Side-chain replacements in an antibody Fv against a DUF4224 domain-containing protein

A tyrosine in a loop between helices marked the site on the target, a DUF4224 domain-containing protein. The site also took in helical leucines and isoleucines, several polar residues and the end of the chain.

The target sequence was: MSNETPGALTFQDLQQITGYQRRSDVEKALISQGVRMFRGRCGPWTTLVLINHAGGIRAPNTERYDSDIL

The starting antibody Fv was: VH: EVQLVQSGAEVKKPGESLKISCKGSGYTFTNHFIGWVRQMPGKGLEWMGDIDPNADLITYSEKFKVQVTISADKSISTAYLQWSSLKASDTAMYYCARGANARNLLNFRLLVYWGQGTLVTVSS VL: DIVMTQTPLSLSVTPGQPASISCRSSQSLVNFLGITNLHWYLQKPGQSPQLLIYKVSNRAYGVPDRFSGSGSGTDFTLKISRVEAEDVGVYYCSQSLKVPVTFGQGTKVEIK

The two are predicted to dock like this:
């Protein structure tokens, strides 16, 4: 991985997470999950902070996602 | 309380159509995936596909892609699995299962809550 | 498709004794964030599957602490420290890293 920015998720990363391949389907999935995205030339991308924000996490870390099995 | 209630057992003949249902309650239906899992008699579990009812995105396992149709009606919080022409080899238990919290992309296809199952028997 | 292979396929255990189930994947289950997408389900006789362990080692709500999961990459283990009568059923490992979601063949655990 050449991107050293912590918590950044590229379009390829989002394809792996969502299982969708088409740009429009990945974008739909992010919108469906309430995740803010940036629309780049190489596809949508986001950050782990924005994923956590969409999950309603009040703290700035990822602990809620790891413990959020109900 | 989260519940997935499936439609009742079916006895069918080859060539007949069938649509079975999975009604979700105790949560916001459109916030979560519904997946379908087949279990043939005496066999293990096979993921068939899933639907995101909010985005209307459907994913199929290649094995099942032309065999079944997955759909949902979000106005009644219900997901469906449907065959246009049943075969004897479709005899199985079919489960619906809800994914993890919809706001957790990192647990995207973890199957947390399961319906009671719908037994489908197809006999010639 | 990621193939999940369980061993043994059947296990007969004296009550109070430990049990161990192995699961091997045909490729690494670790995603780009270092999260390992390996889960365990239990299907008790006549029941639907239930989530037991998620992401290798996290117990689902209500799962007793005699159940533990471990492993990394492609090799994973579920352990039951002291098997009880209520633990009988079929245990499945599963991966959710890639579509299609796949399961191991199942390990039937019985009391002898």
């Amino acid at each position: 991985m050449s991107n050293e920015t912590p918590g950044a998720l590229t379009f390829q990363d989002l394809q792996q997470i969502t299982g969708y391949q088409r740009r429009s389907d990945v974008e739909k999935a992010l919108i469906s999950q309430g995740v803010r995205m940036f629309r780049g030339r190489c596809g949508p991308w986001t950050t782990l902070v924005l994923i956590n924000h969409a999950g309603g996490i009040r703290a700035p870390n990822t602990e809620r996602y790891d413990s959020d099995i109900l | 309380e989260v519940q997935l209630v499936q439609s009742g057992a079916e006895v069918k003949k080859p060539g007949e159509s069938l649509k079975i249902s999975c009604k979700g309650s105790g949560y916001t239906f459109t916030n979560h995936f519904i997946g379908w899992v087949r279990q043939m008699p005496g066999k293990g579990l096979e993921w068939m596909g899933d639907i995101d009812p909010n985005a209307d995105l459907i994913t199929y396992s290649e094995k099942f892609k032309v065999q079944v149709t997955i759909s949902a009606d979000k106005s009644i919080s219900t997901a469906y699995l449907q065959w246009s022409s049943l075969k004897a080899s479709d005899t199985a238990m079919y489960y619906c299962a809800r994914g993890a919290n919809a706001r957790n992309l990192l647990n995207f296809r973890l199957l947390v809550y399961w319906g009671q199952g719908t037994l489908v028997t197809v006999s010639s | 498709d990621i193939v999940m292979t369980q061993t043994p396929l059947s296990l007969s255990v004296t009550p109070g004794q430990p049990a161990s189930i192995s699961c091997r994947s045909s490729q690494s289950l670790v995603n780009f964030l270092g999260i390992t997408n390996l889960h365990w389900y239990l299907q008790k006789p006549g029941q639907s599957p239930q989530l037991l362990i998620y992401k290798v080692s996290n117990r689902a709500y209500g799962v007793p602490d005699r159940f533990s999961g471990s492993g990394s990459g492609t090799d994973f283990t579920l352990k039951i420290s002291r098997v009880e009568a209520e633990d009988v059923g079929v245990y499945y490992c599963s991966q959710s890293l890639k579509v299609p979601v796949t399961f191991g063949q199942g390990t039937k655990v019985e009391i002898k």

All structures and binding effects described here were computed, not measured. HC and LC mark residues of the antibody's heavy and light chains, and numbering is sequential along each chain. Each design was made from the running best and compared with it, beginning with the starting Fv.

The first design carried HC L57→V in CDR-H2. The modeled complex suggested much looser binding. Leucine had rested against target Y20, D25, K28 and A29, whereas the valine variant could not be placed reliably. Valine is shorter and branches nearer the backbone, so it may have failed to reach across this patch. The starting Fv remained the running best.

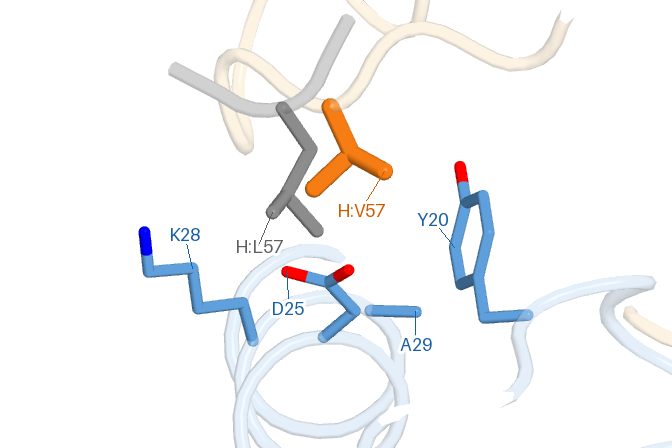
HC L57→V is shown with target Y20, D25, K28 and A29, the old side chain in gray, the new one in orange and the target residues in blue. Dashes in these pictures mark polar contacts in a single prediction; a bond that most other predictions lack is treated as absent in the text.

Taken on its own, LC L97→T in CDR-L3 appeared about neutral for predicted binding. Leucine had lain against target Q16, which threonine only grazed. Elsewhere, HC V112 met target I69 and LC L33 met target L9, while HC A102 lost a backbone hydrogen bond to target Q33 and HC F108 left target Y20. These shifts may have offset one another, and the replacement was not kept.

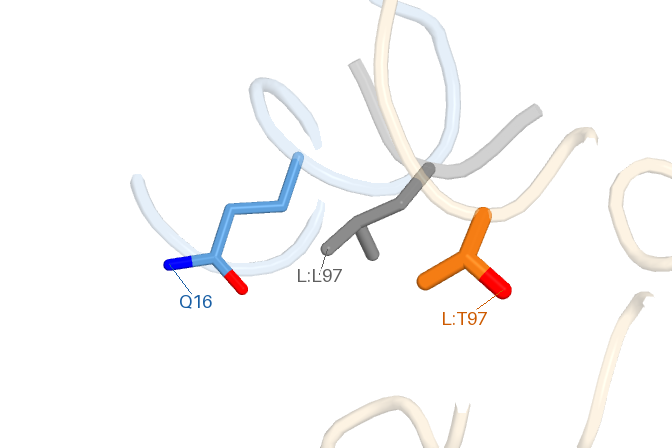
LC L97→T is shown beside target Q16.

The next design paired HC A55→D in CDR-H2 with HC L105→W in CDR-H3. The model indicated a far weaker interface. Alanine had touched target K28, and leucine had fitted against target I17, Q33 and I51. The variant gave no dependable complex and was dropped. Either the new charge or the bulky ring could have been responsible.

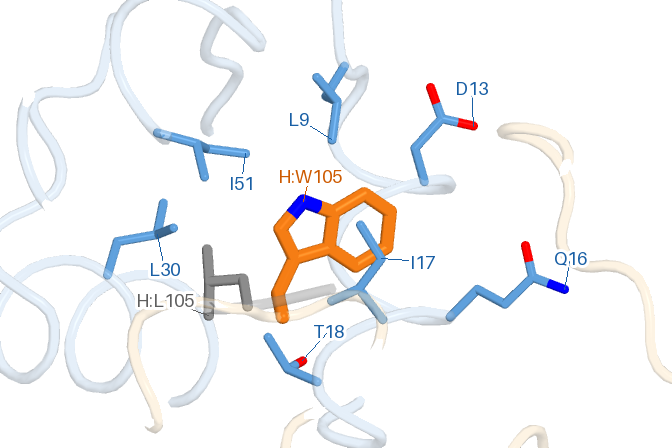
HC L105→W, laid onto the earlier design's pose, is shown with target L9, D13, Q16, I17, T18, L30 and I51.

HC A55→N was then combined with HC L106→W in CDR-H3. The modeled complex suggested tighter binding than for the running best. Asparagine kept alanine's contact with target K28 and added a backbone hydrogen bond to it, along with a hydrogen bond to target S32. Where leucine had only brushed target L48, tryptophan spread over target I17, L48 and I51 and hydrogen-bonded to target N52. Its broad ring and NH group suit a hydrophobic patch with a polar edge.

Elsewhere, HC R98 bonded to the backbone of target L70, and LC K98 and LC V99 met target Q16 and G19, respectively. HC D52 and HC N54 lost their hydrogen bonds to target S32, and HC A102 lost its bond to target Q33. Neither replacement could be credited alone, and both entered the running best.

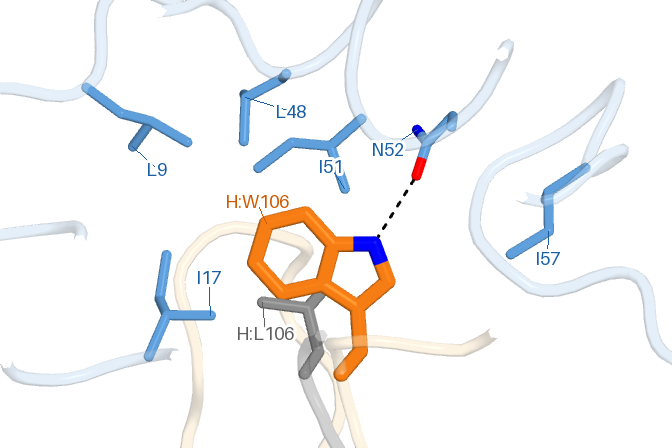
HC L106→W is shown with target L9, I17, L48, I51, N52 and I57.

Taken on its own, HC I58→K in CDR-H2 was predicted to favor binding. Both side chains merely skimmed target Y20, so the local contacts did not explain the gain. Contacts seen in the starting Fv returned, however: HC L110 against target I69, and the salt bridge from LC K55 to target D66. The effect may therefore have been indirect. The lysine was carried forward.

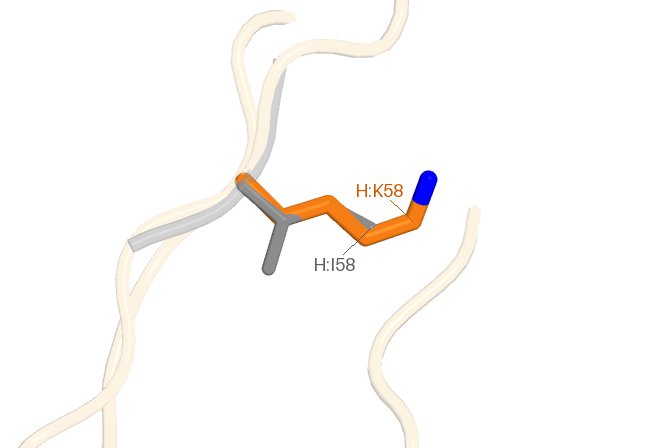
HC I58→K is shown with no target residue near enough to be drawn.

With HC L57→W, the model indicated a greatly weakened interface. Leucine's fit against target Y20, D25, K28 and A29 gave way to a complex too uncertain to interpret. Since the smaller valine had also fared badly, this patch probably required a particular shape as well as hydrophobicity. Leucine stayed.

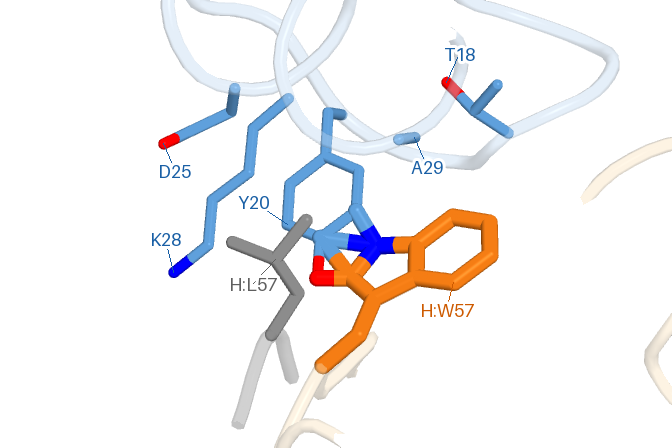
HC L57→W is shown with target T18, Y20, D25, K28 and A29.

For LC L33→F in CDR-L1, modeling suggested much looser binding. Leucine had leaned on target N52, and no trustworthy arrangement emerged with phenylalanine. A rigid aromatic ring may have been hard to accommodate beside that amide. The running best was unchanged.

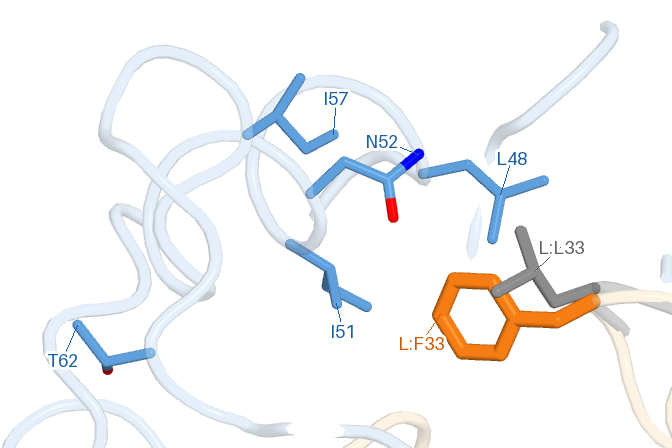
LC L33→F is shown with target L48, I51, N52, I57 and T62.

By itself, HC L57→Y appeared to disfavor predicted binding strongly. No reliable complex showed what became of leucine's contacts with target Y20, D25, K28 and A29. Like tryptophan, tyrosine was probably too large for the space, and it was set aside.

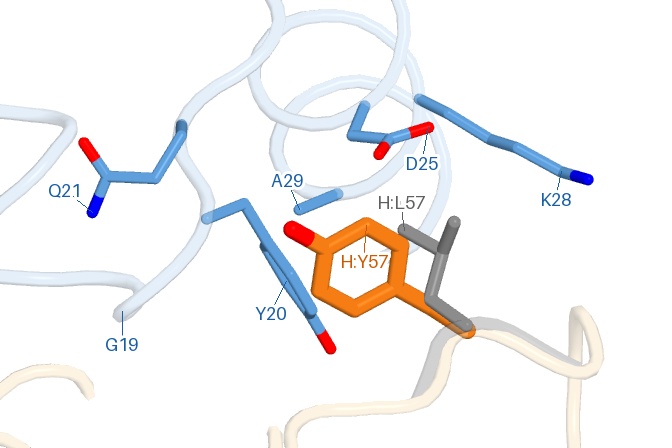
HC L57→Y, laid onto the earlier design's pose, is shown with target G19, Y20, Q21, D25, K28 and A29.

Another design joined HC A102→P in CDR-H3 to LC Y61→S in CDR-L2. The model indicated a weaker interface. Proline, like alanine, hardly reached target Q33, while serine kept no lasting contact where tyrosine had covered target L70. Losing that ring was a plausible cost, although proline's restriction of the loop backbone could also have mattered. Neither was kept.

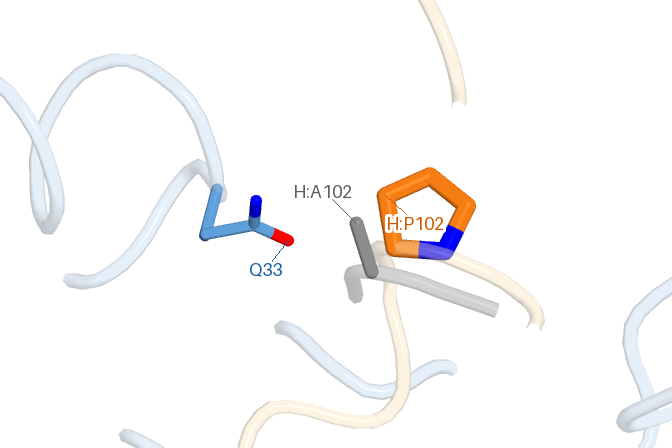
HC A102→P is shown beside target Q33.

HC N55→D and HC K58→T were made together in CDR-H2. Modeling suggested far looser binding than for the running best. Asparagine had hydrogen-bonded to target K28 and S32, lysine had only grazed target Y20, and the variant could not be positioned with confidence. Aspartate adds a charge and lacks the amide's hydrogen-bond donor, which might have upset the bond to target S32. Its effect was not separated from threonine's, and the pair was dropped.

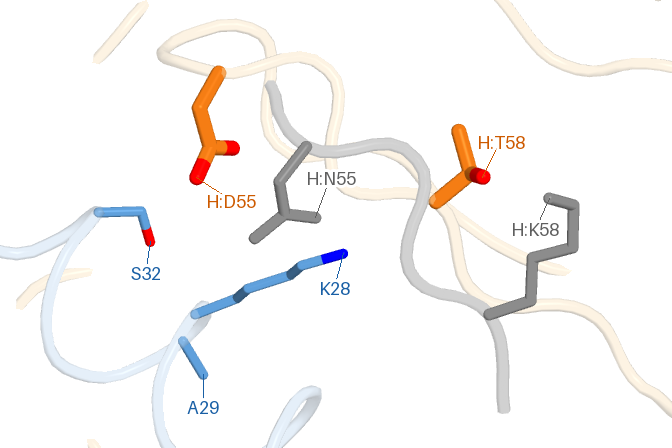
HC N55→D and HC K58→T are shown with target K28, A29 and S32.

Taken on its own, HC N104→Y in CDR-H3 was predicted to disfavor binding heavily. Asparagine had held no steady contact, whereas tyrosine reached target I69, and LC Y54 gained contact with target L70. However, HC N101 came away from target D68, and HC W106 from target I17 and L48. The new ring seemed to gain its contact by disturbing the rest of the loop, and it was not retained.

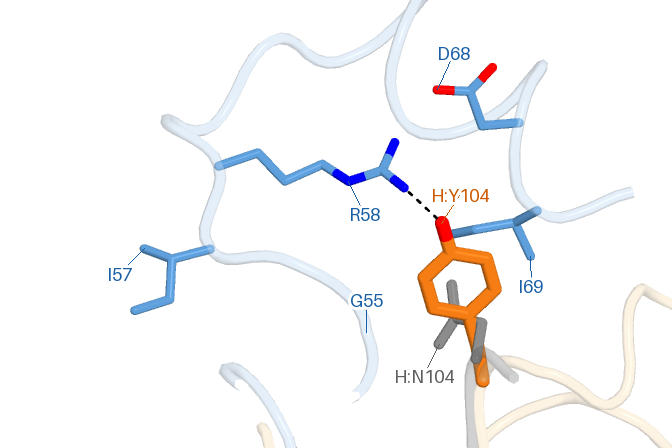
HC N104→Y is shown with target G55, I57, R58, D68 and I69.

HC D52→H in CDR-H2 came next, with the framework replacement LC Y54→L. The model indicated a much weaker interface. Histidine, like aspartate, made only glancing contacts, and leucine lost tyrosine's hold on target I69, which HC L110 also left. Around target Q33, a backbone hydrogen bond passed from HC R103 to HC A102 and HC L105 gained contact, while LC Y61 met target Y65. Uncovering target I69 was a possible cause, though neither replacement was tested alone. The running best stood.

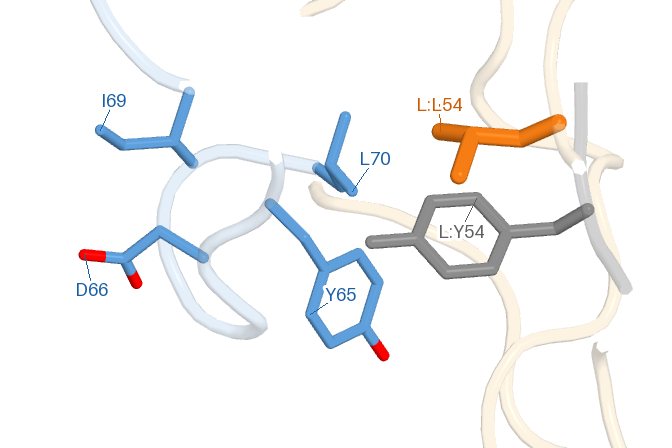
LC Y54→L is shown with target Y65, D66, I69 and L70.

For HC L57→I together with LC L33→M, the modeled complex suggested looser binding. Isoleucine kept leucine's contacts with target Y20, D25 and K28 but missed target A29. Methionine stayed against target N52 and also reached target L48, while HC R103 lost its backbone hydrogen bond to target Q33. Isoleucine's different branching may have spoiled a close fit, but the pairing left the cause open. Both were discarded.

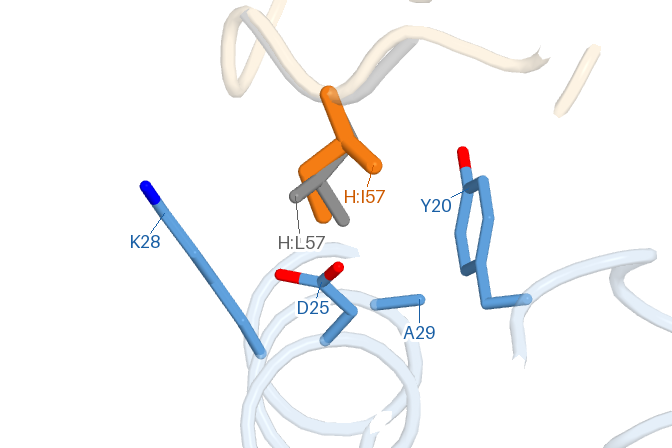
HC L57→I is shown with target Y20, D25, K28 and A29.

Alone, HC W106→Y appeared strongly unfavorable to computed binding. Tryptophan had covered target I17, L48 and I51 and bonded to target N52, but tyrosine formed no persistent contact. The contacts around target Q33 shifted as they had in the histidine design. A smaller ring with a differently placed donor apparently could not span the patch, and tryptophan stayed.

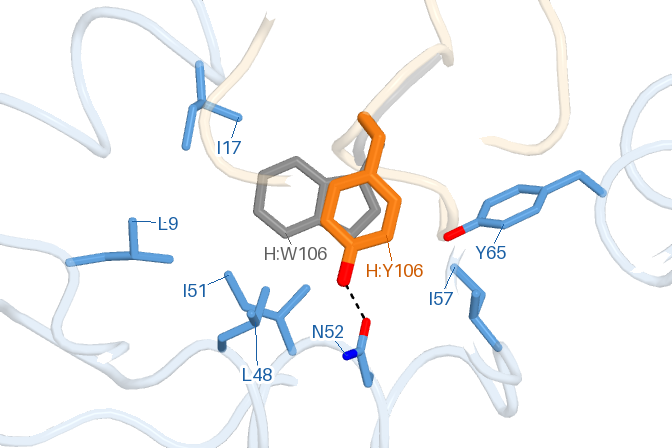
HC W106→Y is shown with target L9, I17, L48, I51, N52, I57 and Y65.

With LC L33→N, the model indicated a stronger interface. Leucine had simply rested against target N52, whereas asparagine hydrogen-bonded to it. An amide of about leucine's size probably matched this polar partner better than a hydrophobic side chain did. This design became the running best.

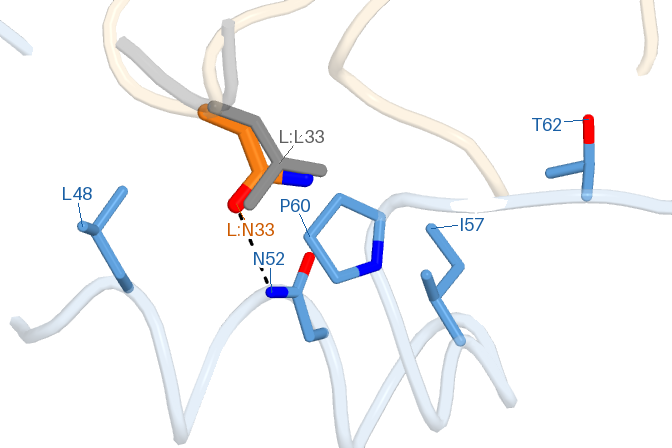
LC L33→N is shown with target L48, N52, I57, P60 and T62.

HC F33→W in CDR-H1 was paired with HC W106→I. Modeling suggested much looser binding. Phenylalanine had scarcely touched target Y20, HC W106 had engaged target I17, L48, I51 and N52, and the variant yielded no credible complex. Removing that tryptophan was a likely cause, given the tyrosine result, although added bulk in CDR-H1 could have contributed. Neither replacement was kept.

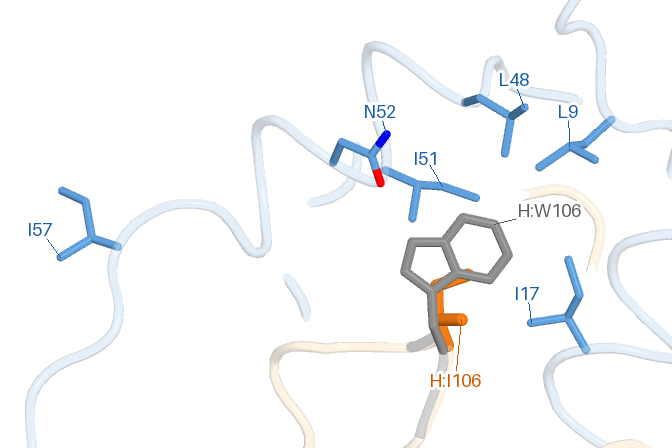
HC W106→I is shown with target L9, I17, L48, I51, N52 and I57.

The best design overall carried HC A55→N, HC I58→K, HC L106→W and LC L33→N. It was predicted to bind far better than the starting Fv, and its interface was modeled with confidence.

Its sequence was: VH: EVQLVQSGAEVKKPGESLKISCKGSGYTFTNHFIGWVRQMPGKGLEWMGDIDPNNDLKTYSEKFKVQVTISADKSISTAYLQWSSLKASDTAMYYCARGANARNLWNFRLLVYWGQGTLVTVSS VL: DIVMTQTPLSLSVTPGQPASISCRSSQSLVNFNGITNLHWYLQKPGQSPQLLIYKVSNRAYGVPDRFSGSGSGTDFTLKISRVEAEDVGVYYCSQSLKVPVTFGQGTKVEIK

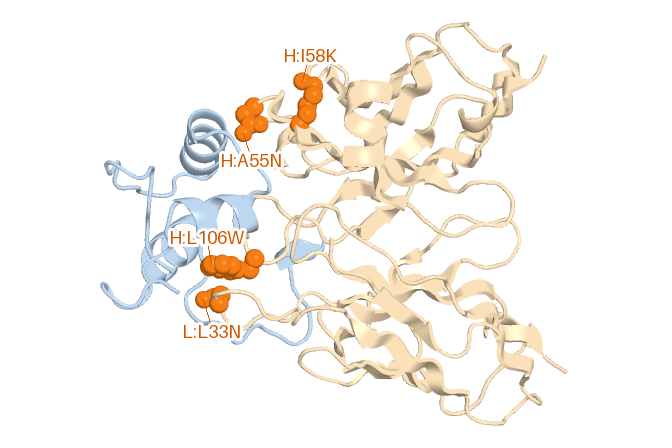
The final complex is shown with the target in pale blue, the binder in pale orange and the side chains that differ from the start as orange spheres.

The predictions favored a binder with tryptophan at HC 106, covering target I17, L48 and I51, and asparagine at LC 33, with both hydrogen-bonded to target N52. In CDR-H2 they favored leucine at HC 57 against target Y20, D25, K28 and A29, and lysine at HC 58 for reasons the direct contacts did not reveal. A neutral amide at HC 55 suited target K28 and S32, although its contribution was never isolated. The favored interface also held the target's tail, with HC L110, HC V112 and LC Y54 around target I69 and LC K55 paired with target D66, while LC F32 covered target L9, D13, Q16 and I17.

The predictions disfavored valine or large aromatics at HC 57, tyrosine at HC 104 or HC 106, and phenylalanine at LC 33. On the weaker evidence of paired replacements, they also argued against aspartate at HC 55 and against removing the LC tyrosines near the target's tail. Overall, they favored side chains matched to each patch in shape and polarity over added bulk alone.